The surface this nanobody covers is a largely helical patch of an AlpA family phage regulatory protein from Endozoicomonas, where aromatic and aliphatic side chains lie among a few polar ones. Nothing here was measured: every structure and outcome is a computer prediction.

Target: MNTEKQLWSIKRIADFLDLSVNYTRNVIVKQANFPEPRFSIIEVNGKKQKSKPRWIDTEISEWVSQEYCSQSEMEERQPAKRGRKRKVSDKLRI

Starting nanobody: QVQLVESGGSLVQPGGSLRLSCAASGRTSILLVMGWFRQAPGKEREFVAAIVIPFGEENYADSAKGRFTLSRDNTKNTVYLQMNSLKPDDTAVYYCAALRFGGAGGPLVKQYYWGQGTQVTVSS

Predicted complex (target, then binder):
């Protein structure tokens, strides 16, 4: 069975989440617990530079699952304008 | 816009098995995750199991691993929870829950859709 990981662009992530590309770029991939991007080293005119960012699709799936599972834990970690961090309750365990 | 209906909850003896179903209707194409939470009397609702819809990745709470199995019928927008080796501690109302993300320029919003619940009782 082929289980190779796929690398996704911002556009592909946006399509998967059913969100706009702009929102995905500016908010989603900037979440503290969102997977880190990967870069390839490419060569243009004899000089090395980094490619555009890409994300591993299975890591994104894992992030979505974590968002689903950790309802109360996620509320404690997100920026909140109310005192949600001060609400101490049992955390979900995965 | 999305409705979830659970079924299959029953009274069973310890060691028994049950299969729960959750049928989704409405705008189901927007759902990213479907799964199960449960709530025993006097306790907070807790995660049981979930499947990430496009990938089929399954995740289980520690209390469910090895005993509970998710499956999905893509043609019916239905997920199943096969529960084996049931214990009295598994007694709870089981809720189907589905997730989508919202947000259009503001903070990330998680939107859960919940079913009405189905009672599972494990007793001698």
């Amino acid at each position: 069975m082929n289980t190779e990981k796929q690398l996704w662009s911002i556009k592909r992530i946006a399509d998967f989440l059913d969100l706009s590309v702009n929102y995905t770029r500016n908010v989603i991939v900037k979440q503290a617990n969102f997977p880190e991007p990967r870069f390839s080293i490419i060569e243009v005119n004899g000089k090395k530079q980094k490619s555009k960012p890409r994300w591993i699709d299975t890591e994104i799936s894992e992030w979505v699952s974590q968002e689903y599972c950790s309802q109360s834990e996620m509320e404690e970690r997100q920026p909140a304008k109310r005192g949600r961090k001060r609400k101490v309750s049992d955390k979900l365990r995965i | 816009q999305v409705q979830l209906v659970e079924s299959g909850g029953s009274l069973v003896q310890p060691g028994g098995s049950l299969r729960l179903s959750c049928a989704a209707s409405g705008r189901t194409s927007i759902l990213l995750v479907m799964g199960w939470f449960r709530q025993a009397p006097g306790k907070e609702r807790e995660f049981v199991a979930a499947i990430v819809i496009p990938f089929g990745e399954e995740n289980y709470a520690d209390s469910a691993k090895g005993r509970f199995t998710l499956s999905r019928d893509n043609t019916k927008n239905t997920v199943y929870l096969q529960m084996n080796s049931l214990k009295p501690d598994d007694t709870a109302v089981y809720y189907c829950a589905a997730l989508r993300f919202g947000g259009a320029g503001g903070p990330l919003v998680k939107q859960y859709y919940w079913g009405q619940g189905t009672q599972v009782t494990v007793s001698s």

Numbering runs sequentially along each chain, without an antibody scheme. Each design is made from, and compared with, the best so far, called the reference. Replacements are always in the binder.

What does F55→P/F101→E/Y112→R do? F55 in CDR2 rests on the target's W8, F16, D57 and S61. In CDR3, F101 meets target L17, W63 and E67, and Y112 lies against Y68 while hydrogen bonding to the backbone of E67 and Y68.

Prediction: The change is strongly deleterious, leaving no reliable binding pose. Losing three aromatic rings probably strips away too much packing, though their shares cannot be separated.

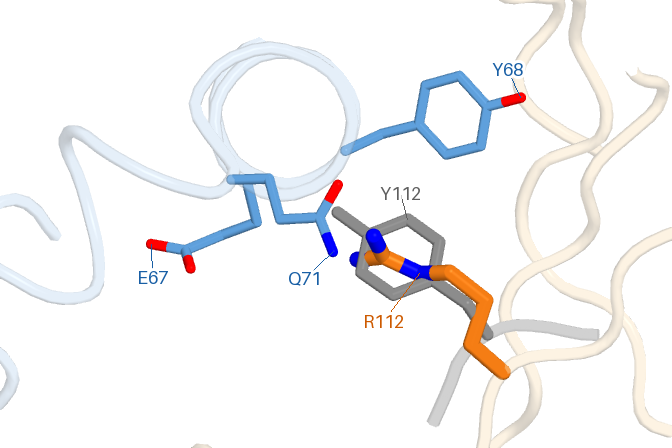
Y112→R laid onto the reference pose, with the old side chain gray, the new one orange, and target E67, Y68 and Q71 blue. Each close-up shows one of several predicted models, with close polar atoms joined by dashes; the text follows the consensus of the predictions, so the two can differ.

How does A97→Y/G103→F fare? Both lie in CDR3, where A97 contacts target Y68 and hydrogen bonds to it through the backbone, and G103 grazes L19 and Y23.

Prediction: This pair is strongly deleterious, and the binder cannot be placed with confidence. Tyrosine may crowd Y68, or the loop may need its glycine.

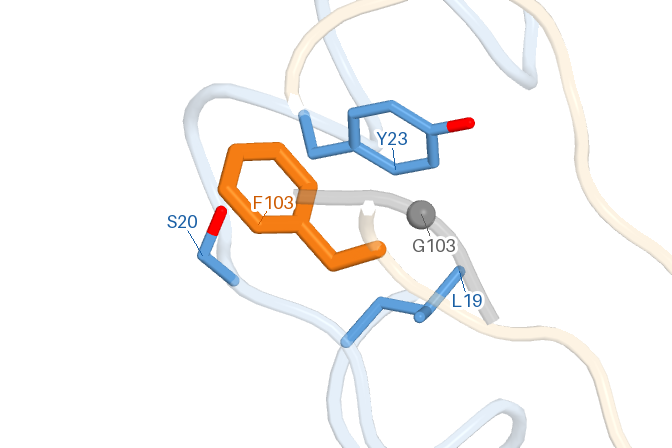
G103→F near target L19, S20 and Y23.

What about G106→Y/P107→W? Each of these CDR3 residues makes a backbone hydrogen bond to target Y23.

Prediction: The effect is neutral. W107 keeps its bond, Y106 only brushes target V27, and binder G102 gains a bond to Y23. Backbone bonds need no particular side chain, which may explain the tolerance.

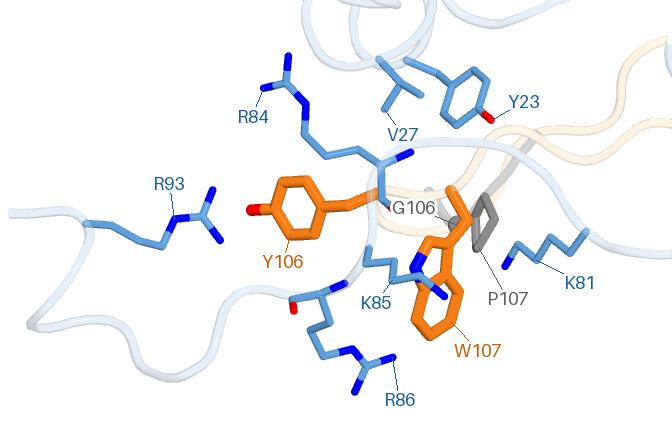
G106→Y/P107→W with target Y23 and V27.

What follows from A50→L/E57→K/L108→R? In CDR2, A50 touches target Y68, and E57 hydrogen bonds to S61 and the E62 backbone. L108 in CDR3 meets Q31 and W63, with a backbone bond to Y23.

Prediction: The set is neutral, although the binder repositions. L50 adds target S65, K57 loses the hydrogen bonds, and R108 keeps its backbone bond while lying along Y23 and V27. Gains and losses may cancel.

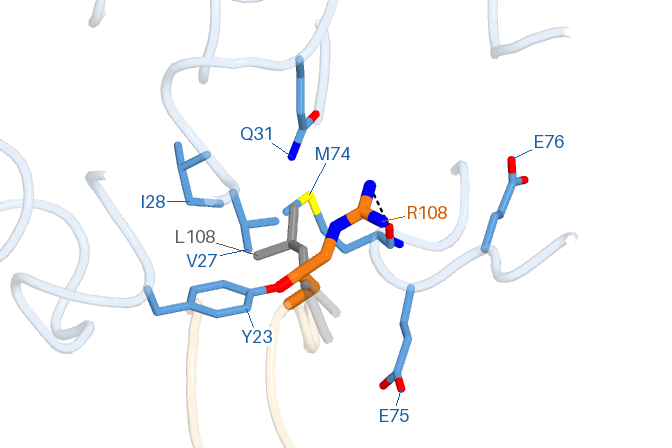
L108→R among target Y23, V27, I28 and Q31.

What happens with V33→F/L108→F? V33 in CDR1 sits against target Y68, and L108 against Q31 and W63.

Prediction: These replacements are strongly deleterious, with no dependable complex. Position 108 has just accepted a long arginine, so crowding around Y68 is a plausible cause, but a rigid ring could be awkward at either site.

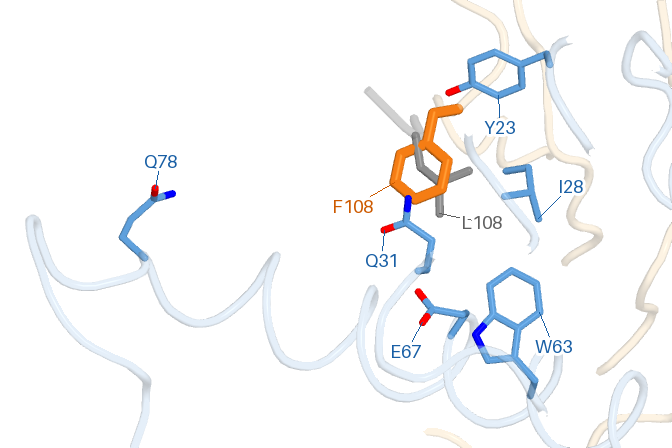
L108→F with target Y23, I28, Q31 and W63.

How does V52→R/G106→S compare? V52 in CDR2 touches target S65, and G106 bonds through its backbone to Y23.

Prediction: The outcome is strongly deleterious, and the docking becomes uncertain. A long, charged arginine may not fit where valine meets the helix, although the serine could contribute.

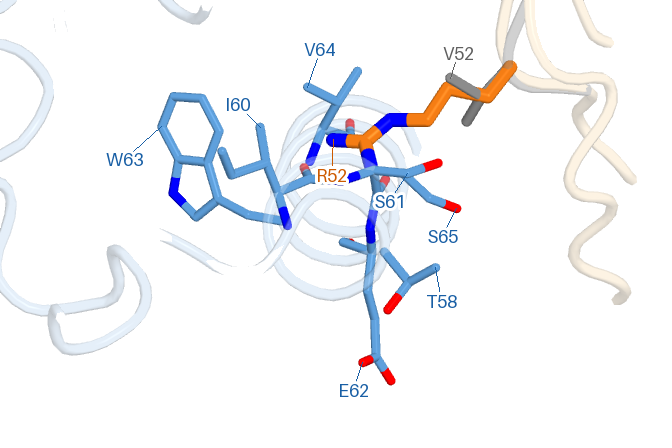
V52→R laid onto the reference pose near target S61, V64 and S65.

What does N59→W/G103→M bring? N59 in CDR2 hydrogen bonds to target S65, while G103 lies at the edge of L19 and Y23.

Prediction: The pair is deleterious. W59 still bonds to S65 and presses against it and E62, M103 skims L19, and the binder settles differently. The added contacts do not explain the decline.

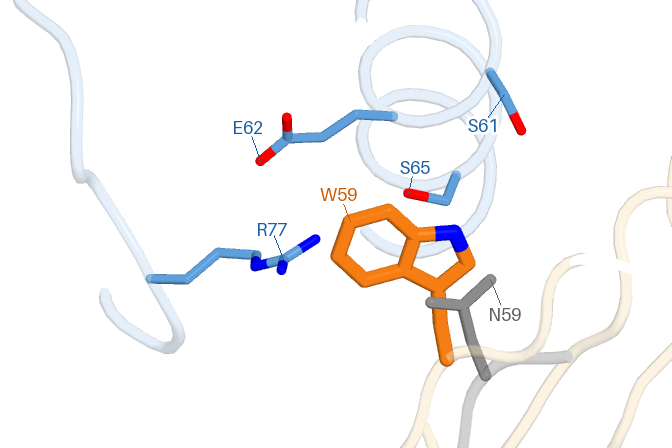
N59→W beside target S61, E62 and S65.

What comes of N59→E/V109→A/Y112→P? N59 bonds to target S65, V109 in CDR3 brushes Y23, and Y112 engages E67 and Y68.

Prediction: Together they are strongly deleterious, yielding no trustworthy arrangement. Proline has neither tyrosine's ring nor a backbone NH and could disrupt the hold on Y68, while glutamate might be repelled by target E62.

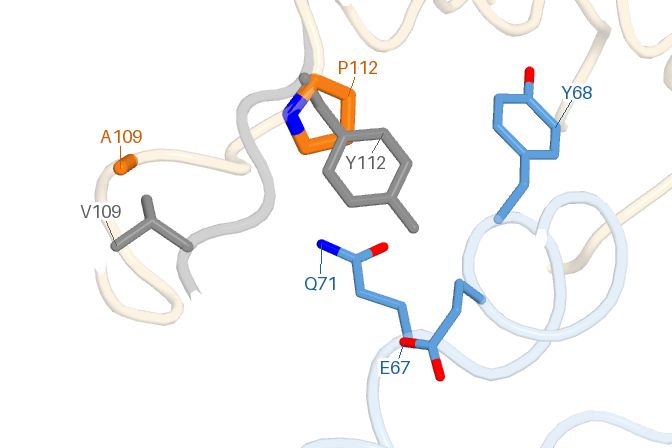
V109→A/Y112→P laid onto the reference pose, with target E67, Y68 and Q71.

What is the effect of L32→I/G105→K? L32 in CDR1 nestles against target F16 and L17, and G105 in CDR3 has only a glancing contact with Y23.

Prediction: It is neutral. I32 keeps F16 and trades L17 for V64, while K105 stays peripheral. The binder loses G106's bond to Y23 and L108's contact with W63, but isoleucine probably preserves enough hydrophobic cover.

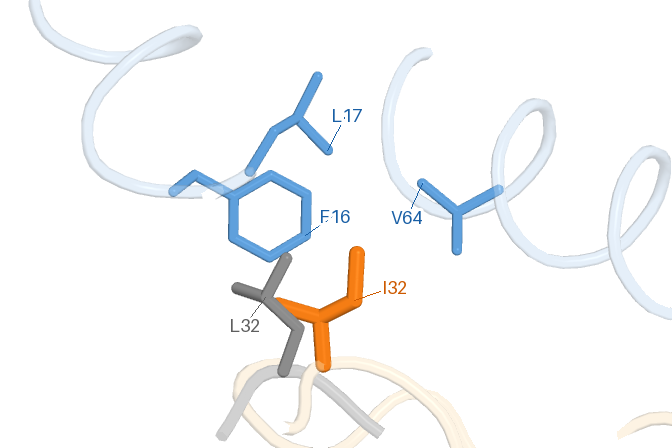
L32→I with target F16, L17 and V64.

Where does V52→I/P54→E lead? In CDR2, V52 meets target S65 and P54 leans on F16.

Prediction: This design is beneficial and becomes the reference. The binder shifts, and I52 now contacts target F16, S61 and V64. E54 retains F16 and forms a salt bridge with R12. Both the charge pairing and the fuller packing could help.

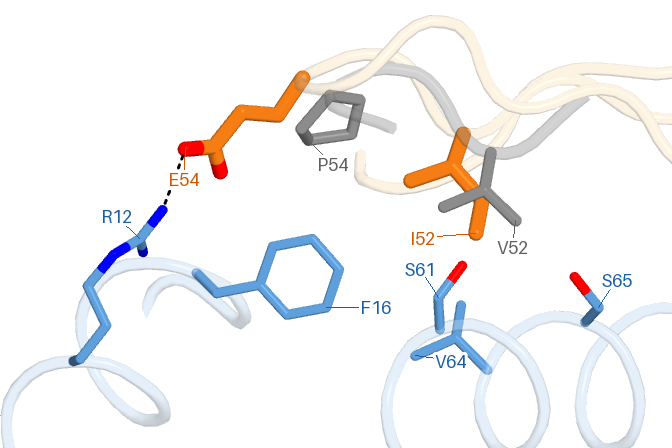
V52→I/P54→E with target R12, F16, S61, V64 and S65.

How does I30→N/F55→W/G106→H perform? I30 in CDR1 grazes target D18, F55 now rests on W8 and F16, and G106 bonds to Y23.

Prediction: The combination is deleterious. N30 remains marginal, and W55 extends to target D57 and S61. The H106 backbone bonds to R77 instead of Y23, and binder L108 loses both its Y23 bond and a contact with I28. Loosening CDR3 may outweigh the larger ring's reach.

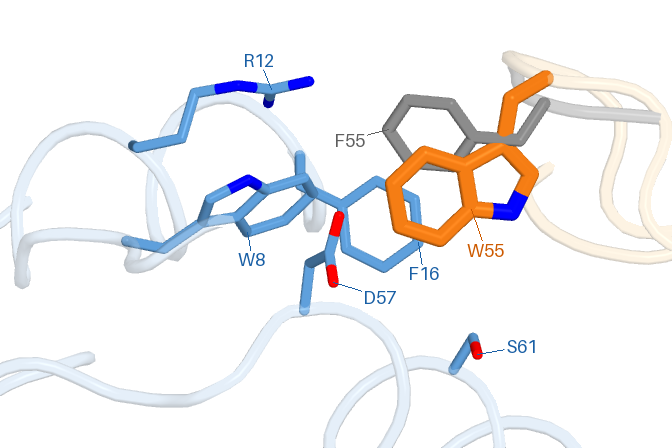
F55→W with target W8, R12, F16, D57 and S61.

What changes with A50→T/E57→P? A50 touches target Y68, and E57 hydrogen bonds to S61.

Prediction: The result is deleterious. T50 still meets Y68, but P57 loses the bond. Since the design with lysine at 57 lost it without penalty, proline's backbone constraint or threonine's polar group beside Y68 is a likelier cause.

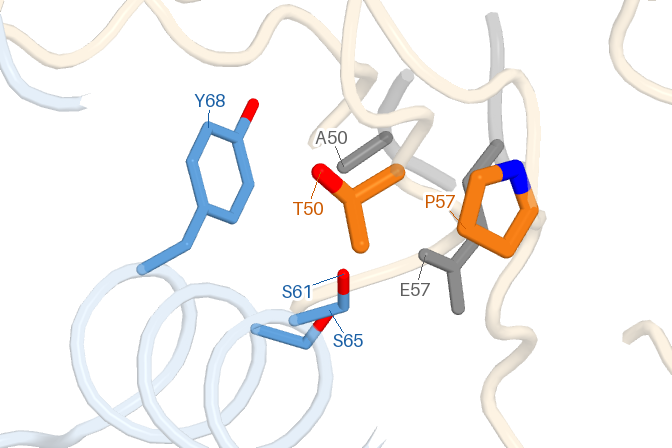
A50→T/E57→P with target S61, S65 and Y68.

What about V33→A/F101→L? V33 contacts target Y68, while F101 spans L17, L19, W63 and E67.

Prediction: The pair is neutral, so the reference stands. A33 still reaches Y68, and L101 retains only W63. A leucine against that tryptophan may supply enough of the hydrophobic contact.

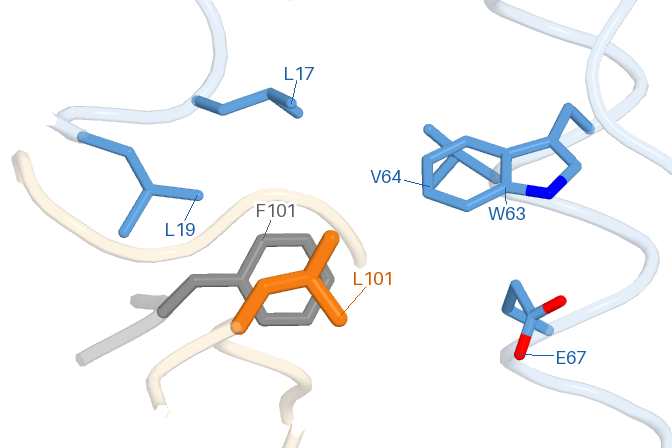
F101→L among target L17, L19, W63, V64 and E67.

What does I52→V/E57→I/G102→A do? I52 lies against target F16, S61 and V64, E57 bonds to S61, and G102 in CDR3 brushes Y23.

Prediction: The set is beneficial and is carried forward as the reference. V52 returns to S65, I57 merely skims S61, and A102 grazes L19 and Y23. Binder F55 regains target D57. These contacts do little to explain the gain, though removing an acid near target D57 and E62, or stiffening CDR3, might help. The reversal at 52 suggests that E54 is the useful part of the earlier pair.

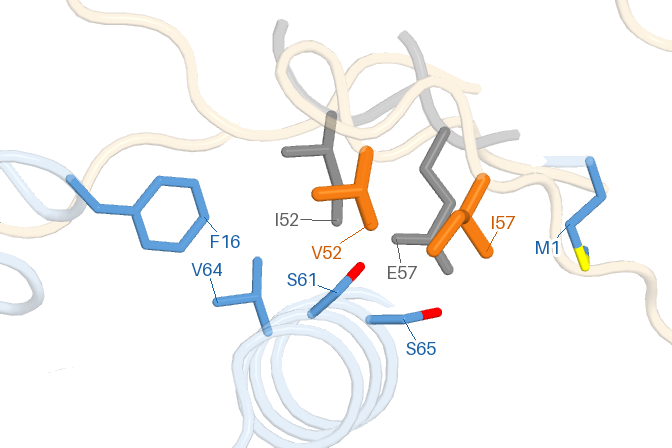
I52→V/E57→I with target F16, S61, V64 and S65.

How does L32→E/F101→V/G105→P fare? L32 covers target F16 and L17, F101 meets L17, W63 and E67, and G105 lightly touches Y23.

Prediction: These are strongly deleterious, and no convincing complex emerges. Burying glutamate against F16 and L17 is likely costly; the shorter valine and a proline in the loop could add to the damage.

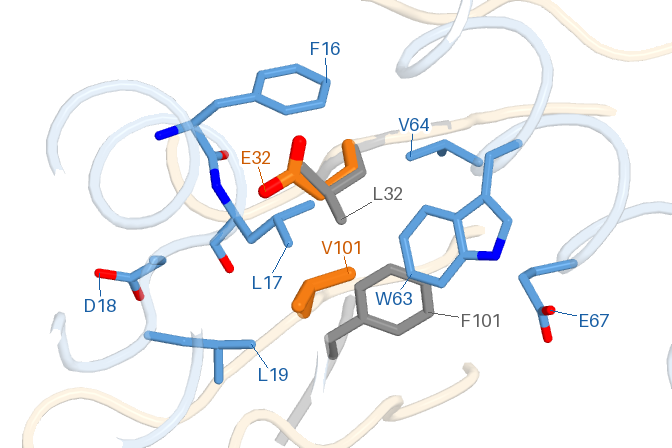
L32→E/F101→V laid onto the reference pose, with target F16, L17, W63 and E67.

What follows from F55→I/N59→W/G106→S? F55 rests on target W8, F16, D57 and S61, N59 bonds to S65, and G106 to Y23.

Prediction: The design is deleterious. I55 keeps only F16, W59 touches S65 without a hydrogen bond, and binder G105 takes over the Y23 bond from position 106. Lost aromatic coverage may matter, but W59 and S106 each appeared in an earlier deleterious design too.

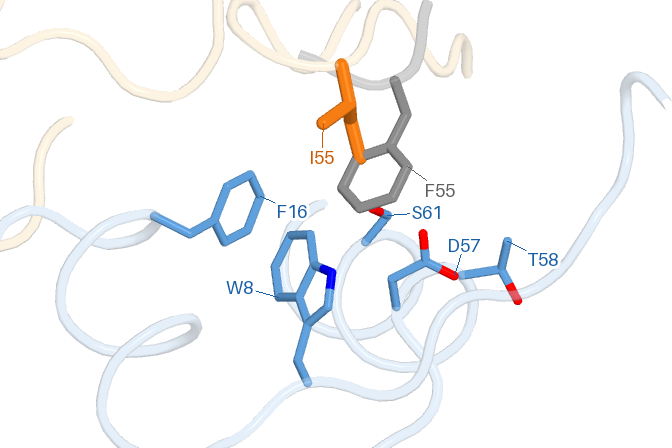
F55→I with target W8, F16, D57, T58 and S61.

The best design overall carries P54→E/E57→I/G102→A. It is predicted to be far better than the start, with moderate confidence in its interface.

Final nanobody: QVQLVESGGSLVQPGGSLRLSCAASGRTSILLVMGWFRQAPGKEREFVAAIVIEFGIENYADSAKGRFTLSRDNTKNTVYLQMNSLKPDDTAVYYCAALRFAGAGGPLVKQYYWGQGTQVTVSS

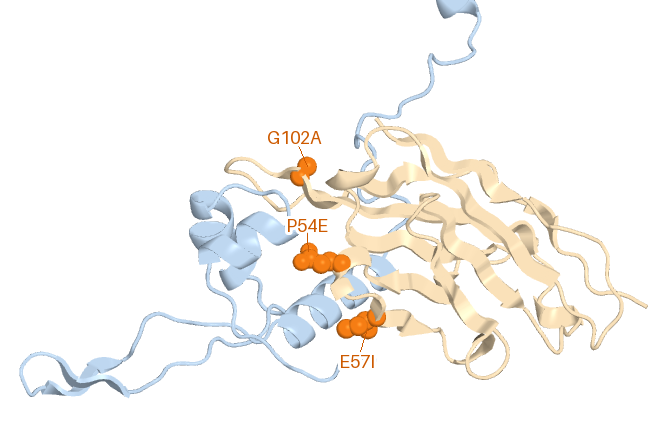
The final complex, with the target pale blue, the binder pale orange and side chains that differ from the start as orange spheres.

The predictions favor a binder that encloses target Y68 with V33, F37, F47, A50, A97, L99 and Y112, keeping 33 and 97 small and 112 aromatic. The hydrophobic patch of target W8, F16, L17 and W63 suits leucine or isoleucine at binder 32, phenylalanine at 55, and phenylalanine or leucine at 101. Around these, binder E54 pairs with target R12, K110 with E67, and N59 with S65, while the CDR3 backbone at 106 to 108 holds Y23. Position 52 suits valine or isoleucine, and 57 needs no hydrogen bond.

Because every replacement came with others, the cautions are inferences: avoid rings at 33 and 97, charge at 32 and 52, tryptophan at 59, and proline at 55, 57 or 112.